The target is a cytochrome b5 heme-binding domain-containing protein from the Parcubacteria group.

Target sequence: MGDTAADTNGGQASFTLEEVAQHNSASDCWIAIHGKVYDVTSFIGNHPGGPAILQGCGKDATGLYEKRPGAGTPHSQNARDLLVSFFIGDLAPE

Starting antibody Fv, numbered sequentially along each chain: VH: QVQLQQSGAELVRPGTSVKMSCKAAGYNFTMHLAGWIKQRPGHGLEWIGDIFAGLGIVNYNEKFKVKATLTADTSSVTAYMQLSSLTSEDSAIYYCTRTENFSPAYWGQGTLVTVSA VL: DIVMTQSPSSLAMSVGQKVTLSCKSSQSLLVEENKLNILAWYQQKPGQSPKMLVYFASNRASGVPDRFIGSGSGTDFTLTISSVQAEDLADYFCQQSWQIPLTFGAGTKLELK

The predicted pose of the binder on its target:
């Protein structure tokens, strides 16, 4: 009954930025990175880089993701692989 | 049930090293930070650092970066801390923790380290 | 490092009284975008490990009685015990996770009169 899922397009869900923005809290956190949407709710409070990740909840956080100064370098391949496990769909074009 | 079971008390001499363990149960060990905190009378609680076993990322309090080495073994579901070049200042209770909501939420029972000549 | 300053250092109370413990941080603990304060409170009874009472300044941890009420924002925080029970005899610590190193206040010792 409620609209809790994105439109499915060929077996892959798609979300608008407006839909992502509805998930903007520590207890319900979606982020968009490079056109992909991730539900990081279960991970966010365990993030090894600390609470700065909260700034990205409900937003396109591509810039924040690529510029995380705590690491001093871009995220490792293992970190990128972990991110895949939170993937829920693509970011829809405007 | 989250459980953190720490290794037993240590009586050690100055200048040596000690390695203590924290065996975890009841949660996905690789997806949470395992932290370490020192407690001495008169010095309160001091955060030493933490480790994210799933990615091998370690964060240290700069004060402890030379003193402490944090490791984890995902196959045995155990976090470790080694303290080197022990002095009487290292006599303390050391807690392991599991982070939740960015803060140490679950605490082990503590490992007492006594450094005595 | 963020310095966490607690007051009073000790406090003697009778069962049933309201207790207010203060914690001040040397810089803001507020994540402006989410309006979350990255501050926790802990109780440590004699001979025991610390137990989390409150996270995000005002959220009670699971199983913590309703009488424990966290409040405040930015740099000023309080833990209120609305009606103290005998079992609340303990040390109480605030702790920030806004940045590493994580730091704790020196604590408030709650004693029974």
């Amino acid at each position: 009954m409620g609209d809790t899922a994105a439109d499915t397009n060929g077996g892959q869900a798609s979300f608008t930025l407006e839909e992502v923005a509805q998930h903007n809290s520590a207890s319900d956190c979606w982020i968009a990175i490079h056109g992909k949407v991730y539900d990081v709710t279960s991970f966010i409070g365990n993030h090894p880089g600390g609470p700065a990740i909260l700034q990205g909840c409900g937003k396109d956080a591509t810039g924040l993701y690529e510029k995380r100064p705590g690491a001093g370098t871009p995220h490792s391949q293992n970190a990128r692989d972990l991110l895949v496990s939170f993937f829920i769909g693509d970011l829809a074009p405007e | 049930q989250v459980q953190l079971q720490q290794s037993g008390a240590e009586l050690v001499r100055p200048g040596t090293s000690v390695k203590m363990s924290c065996k975890a149960a009841g949660y996905n060990f690789t997806m949470h930070l395992a932290g370490w905190i020192k407690q001495r009378p008169g010095h309160g609680l001091e955060w030493i650092g933490d480790i994210f076993a799933g990615l091998g990322i370690v964060n240290y309090n700069e004060k402890f970066k030379v003193k402490a080495t944090l490791t984890a073994d995902t196959s045995s579901v155990t976090a470790y801390m080694q303290l080197s070049s022990l002095t009487s200042e290292d006599s303390a209770i050391y807690y392991c923790t599991r982070t939740e909501n960015f803060s140490p939420a679950y605490w082990g029972q503590g490992t007492l380290v006594t450094v005595s000549a | 490092d963020i310095v966490m300053t607690q007051s009073p250092s000790s406090l003697a109370m009778s069962v049933g009284q309201k207790v207010t413990l203060s914690c001040k941080s040397s810089q803001s603990l507020l994540v402006e975008e989410n309006k979350l304060n990255i501050l926790a409170w802990y109780q440590q009874k004699p001979g025991q490990s610390p137990k989390m009472l409150v996270y995000f300044a005002s959220n009670r941890a699971s199983g913590v009685p309703d009488r424990f009420i966290g409040s405040g924002s930015g740099t000023d925080f309080t833990l209120t015990i609305s009606s103290v029970q005998a079992e609340d005899l303990a040390d109480y610590f605030c702790q920030q996770s806004w940045q590493i190193p994580l730091t704790f206040g020196a604590g408030t010792k709650l004693e029974l009169k």

All structures and effects on binding described here are computed, so they are plausible estimates rather than measurements.

## Design 1: VL L36K

VL L36, in CDR-L1, only grazes target A26 and L54. Its mutation to lysine is computed to be unfavorable, and the starting design remains the running best. The lysine still brushes A26 but leaves L54. A charge may be unwelcome beside these nonpolar residues, though such faint contacts explain little.

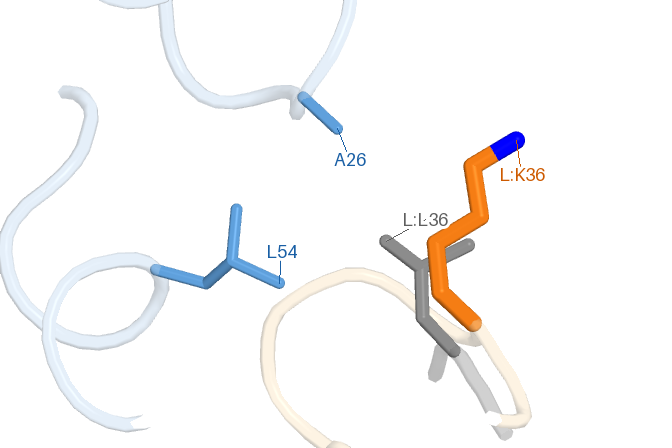
VL L36K near target A26 and L54, with the old side chain gray, the new one orange and target residues blue. Each close-up shows one of several predicted models, with close polar atoms joined by dashes; a bond that most other predictions lack is treated as absent in the text.

## Design 2: VH L55N

VH L55, in CDR-H2, lies against helical target residues N78, A79 and L82. With asparagine here, the design underperforms in silico. Only the N78 contact survives, which suggests that a polar amide cannot replace leucine against the hydrophobic A79 and L82.

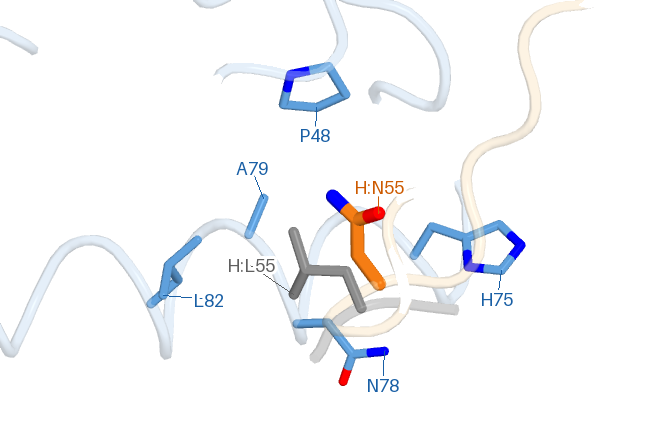
VH L55N with target P48, H75, N78, A79 and L82.

## Design 3: VH N101R

Arginine replaces VH N101, a CDR-H3 residue that skims target G45. The computed result is level with the running best, so the mutation is not kept. R101 makes a backbone-to-backbone hydrogen bond with G45, while VH F102 loses target I53. The new bond does not use the arginine side chain, which seems to add little.

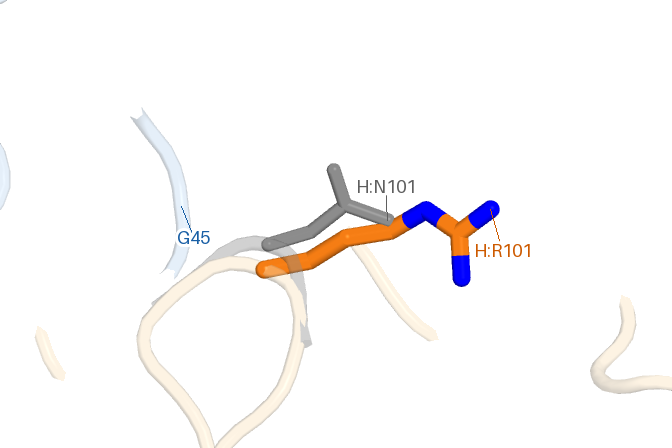
VH N101R beside target G45.

## Design 4: VH E100A and VL N34S

VH E100 lightly contacts target G45 and N46. VL N34 rests against target L54 and hydrogen-bonds to the backbone of target N24 and L54. Mutating both makes no appreciable difference in silico, and neither change is retained. A100 keeps the light contacts, but S34 loses the hydrogen bonds and only grazes L54. Those bonds may be dispensable, unless the alanine offsets their loss.

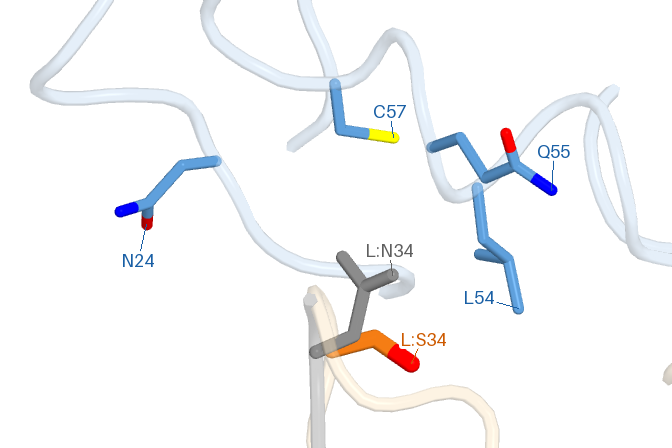
VL N34S with target N24, L54, Q55 and C57.

## Design 5: VL I38N

VL I38, in CDR-L1, sits against target P51. Asparagine performs about as well in silico, leaving the running best unchanged. It still meets P51, while VL L36 settles against target A26 and L54 and VH M31 reaches target F43. This contact apparently does not demand a hydrophobic side chain.

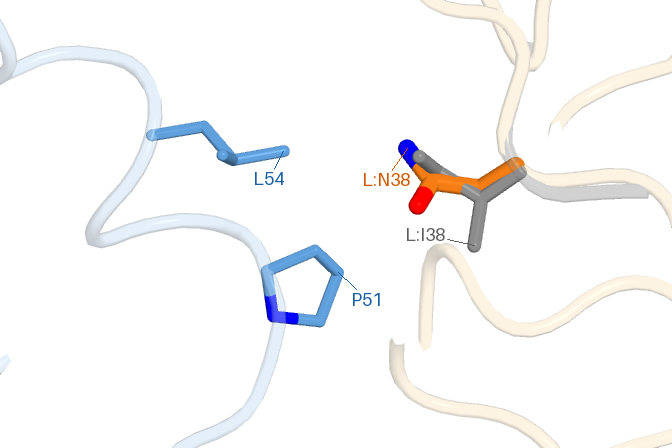
VL I38N with target P51 and L54.

## Design 6: VH H32Y and L33F

In CDR-H1, VH H32 contacts and hydrogen-bonds to target N46, and VH L33 touches target P48. The double mutation is computed to be unfavorable. Both new rings keep those partners, but the hydrogen bond to N46 disappears, as does one from VH N59 to the P48 backbone. The added bulk may disturb the fit around this target loop, although neither mutation can be singled out.

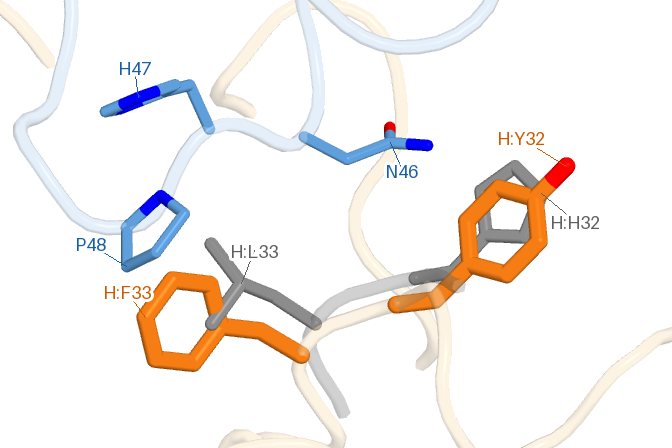
VH H32Y and L33F with target N46, H47 and P48.

## Design 7: VH M31N and I57E

VH M31 leans on target L82 and F86 and makes a backbone hydrogen bond to target N46, while VH I57 contacts target P48. This pair of mutations underperforms in silico. N31 keeps only the backbone bond, E57 trades P48 for a salt bridge with target R68, and VH L55 loses L82. The salt bridge probably cannot repay so much lost hydrophobic contact.

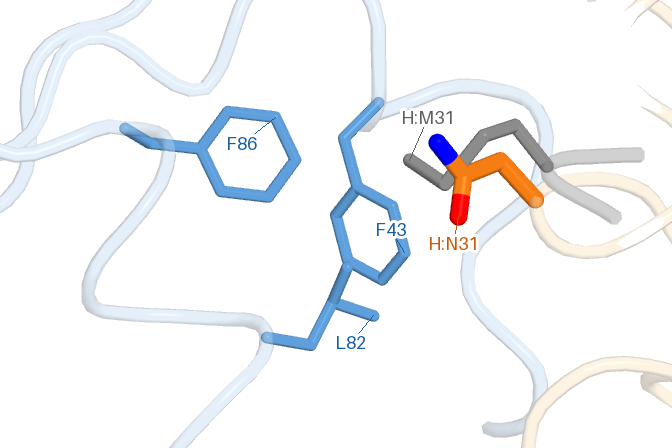
VH M31N with target F43, L82 and F86.

## Design 8: VH F102Q

VH F102, in CDR-H3, nestles among target I44, G45, G50, P51, I53 and L54, with a backbone-to-backbone hydrogen bond to G45. Glutamine in its place is computed to be unfavorable. It keeps that bond and adds others to the backbone of target I44, H47 and G50, but no longer packs against I44, I53 or L54. Nonpolar fit seems to matter more here than extra hydrogen bonds.

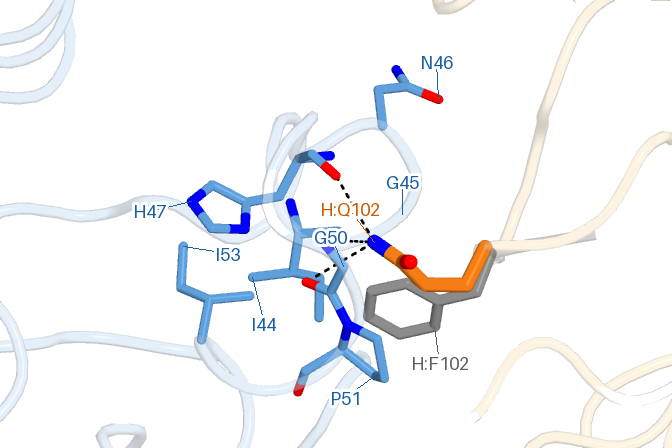
VH F102Q among target I44, G45, N46, H47, G50, P51 and I53.

## Design 9: VH I57V and VL L36V

Valines replace VH I57, which touches target P48, and VL L36, which grazes target A26 and L54. The design outperforms the start in silico and becomes the running best, carrying both mutations forward. V57 retains P48, whereas V36 has no stable target contact. VH L33 gains packing and a backbone hydrogen bond with target N46, VH H32 loses its bond to N46, and VH M31 reaches target F43. Smaller side chains may let the loops seat differently, but the credit cannot be divided.

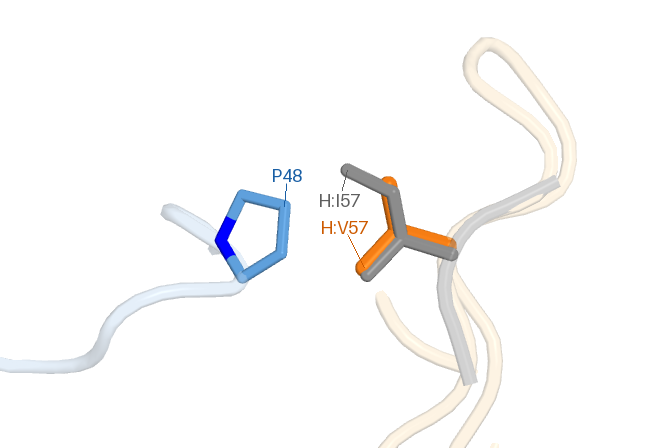
VH I57V beside target P48.

## Design 10: VH F52K

In the running best, VH F52 of CDR-H2 contacts target F43, N46, P48 and L82. Lysine here underperforms in silico. It holds F43 and P48 but not N46 or L82, and VH M31 also leaves L82. The likely cost is placing a charge within a largely hydrophobic patch.

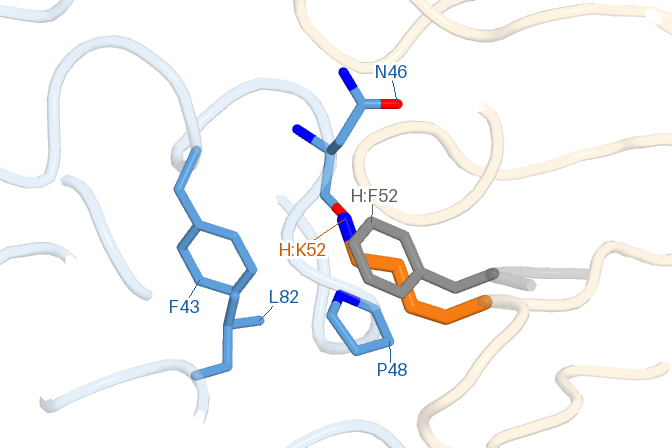
VH F52K with target F43, N46, P48 and L82.

## Design 11: VH G54K

VH G54, in CDR-H2, has no persistent contact with the target. Mutation to lysine is computed to be favorable, giving a new running best. K54 lies against target L82, although VH M31 gives up target F43 and F86 and VH F52 gives up target N46. Plausibly the lysine's hydrocarbon stem covers L82 while its charged tip stays in water.

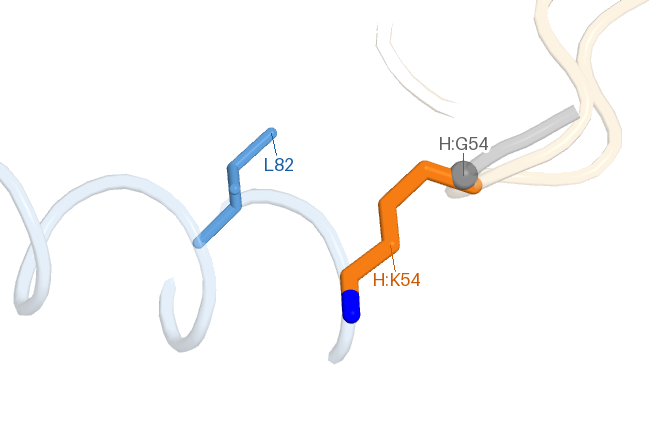
VH G54K beside target L82.

## Design 12: VH K54M and T99S

VH K54 contacts target L82, and VH T99, in CDR-H3, rests against target N46 and makes a backbone hydrogen bond to it. Changing both underperforms in silico, so lysine and threonine stay. M54 and S99 only brush their partners, VH L33 loses N46, and VH F52 loses L82. New hydrogen bonds from VH M31 and H32 to N46 apparently do not compensate, and either mutation could be responsible.

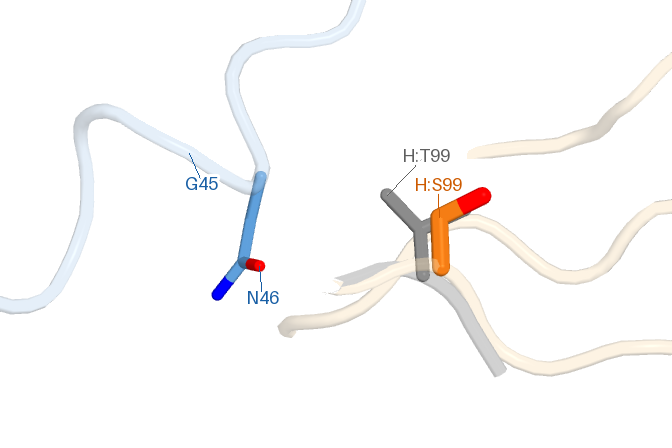
VH T99S with target G45 and N46.

## Design 13: VH F52L

VH F52, now touching target F43, P48 and L82, becomes leucine. The computed effect is neutral, and phenylalanine is retained. Leucine keeps F43 and P48 and drops L82, while VH M31 regains F43. Since lysine kept the same partners yet fared worse, hydrophobic character probably matters more than the ring or the L82 contact.

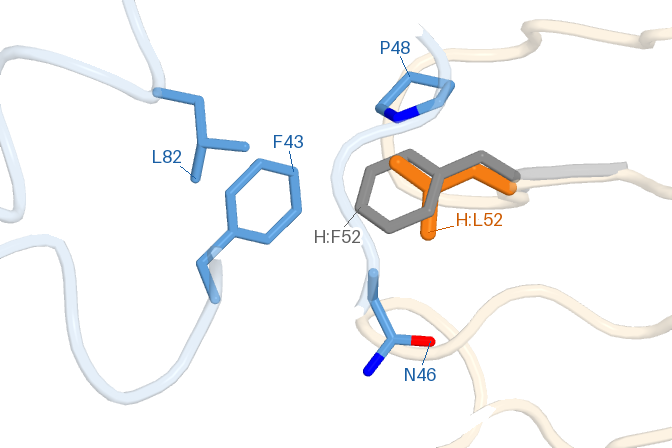
VH F52L with target F43, N46, P48 and L82.

## Design 14: VH F102W

Tryptophan replaces VH F102, which currently contacts target I44, G45, G50, P51 and L54. The mutation is computed to be strongly unfavorable. W102 keeps all these partners and adds hydrogen bonds to the I44 and G50 backbone, but VH T99 loses target N46 and VH F52 loses target L82. The larger ring may unsettle the surrounding interface, and, as with glutamine, extra hydrogen bonds bring no predicted rescue.

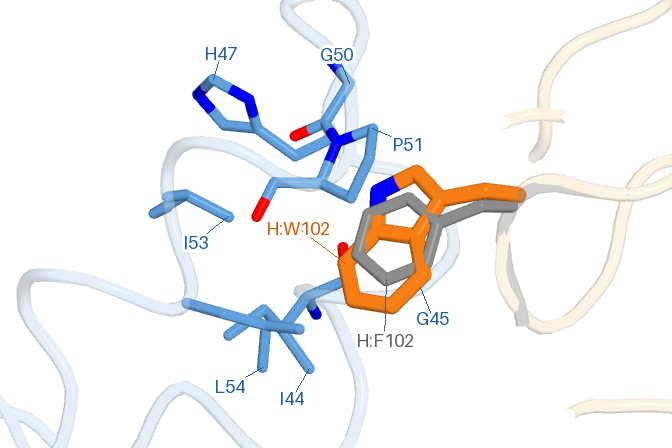
VH F102W among target I44, G45, H47, G50, P51, I53 and L54.

## Design 15: VH M31I and VL V31N

VH M31 sits against target L82, and VL V31, in CDR-L1, against target L54. With both mutated, the design underperforms in silico by a wide margin. I31 only grazes L82 and target N46. N31 still meets L54, but VL N34 loses its hydrogen bond to that residue's backbone, and VH T99 no longer packs against N46. Branched isoleucine may lack methionine's reach, or asparagine may suit L54 poorly; the two effects cannot be separated.

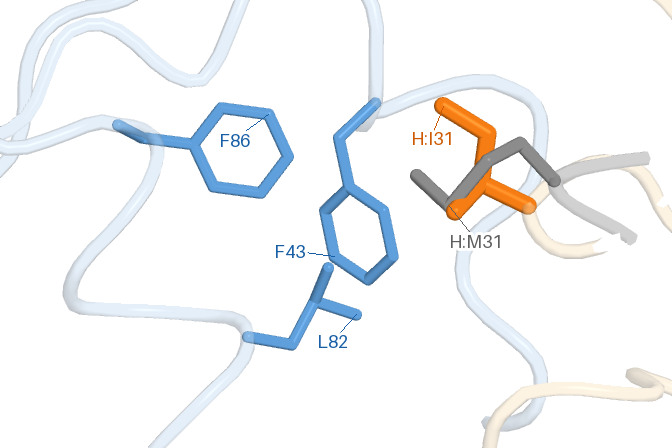
VH M31I with target F43, L82 and F86.

## Design 16: VH L33Q

VH L33 touches target N46 and P48 and makes a backbone hydrogen bond to N46. Glutamine is computed to be unfavorable, so the running best stands. Q33 retains only P48, VH T99 also leaves N46, and a salt bridge between VL E33 and target K59 disappears. Although VH M31 and H32 gain hydrogen bonds to N46, leucine's nonpolar shape seems to seat this loop better.

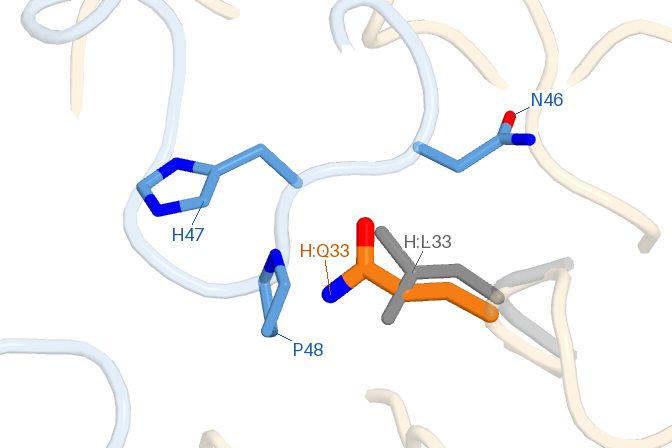
VH L33Q with target N46, H47 and P48.

## The final design

The overall best is design 11, which carries VH G54K, VH I57V and VL L36V. It far outperforms the start in silico, and its predicted interface is moderately confident.

Final sequence: VH: QVQLQQSGAELVRPGTSVKMSCKAAGYNFTMHLAGWIKQRPGHGLEWIGDIFAKLGVVNYNEKFKVKATLTADTSSVTAYMQLSSLTSEDSAIYYCTRTENFSPAYWGQGTLVTVSA VL: DIVMTQSPSSLAMSVGQKVTLSCKSSQSLLVEENKVNILAWYQQKPGQSPKMLVYFASNRASGVPDRFIGSGSGTDFTLTISSVQAEDLADYFCQQSWQIPLTFGAGTKLELK

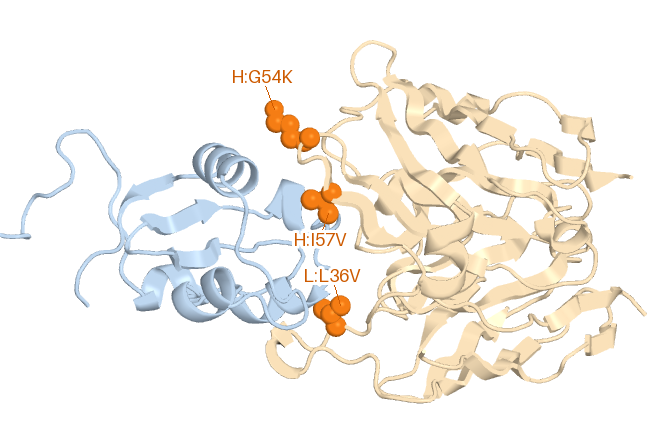
The final complex, with the target pale blue, the binder pale orange and side chains that differ from the start as orange spheres.

## What the target wants

The predictions favor hydrophobic cover for two neighboring target surfaces. Around the loop from G45 to G50 and the adjoining P51 and L54, they favor phenylalanine at VH 102 and leucine at VH 33. On the patch formed by F43, P48, A79 and L82, they favor phenylalanine or leucine at VH 52, leucine at VH 55 and lysine rather than glycine at VH 54.

Support for methionine at VH 31, threonine at VH 99 and valines at VH 57, VL 31 and VL 36 comes only from paired mutations. VH 101 and VL 38 appear more tolerant.

The predictions argue against tryptophan at VH 102, lysine at VH 52 or VL 36, and polar amides at VH 33, 55 or 102. Added hydrogen bonds or salt bridges bring no predicted gain when they cost nonpolar fit.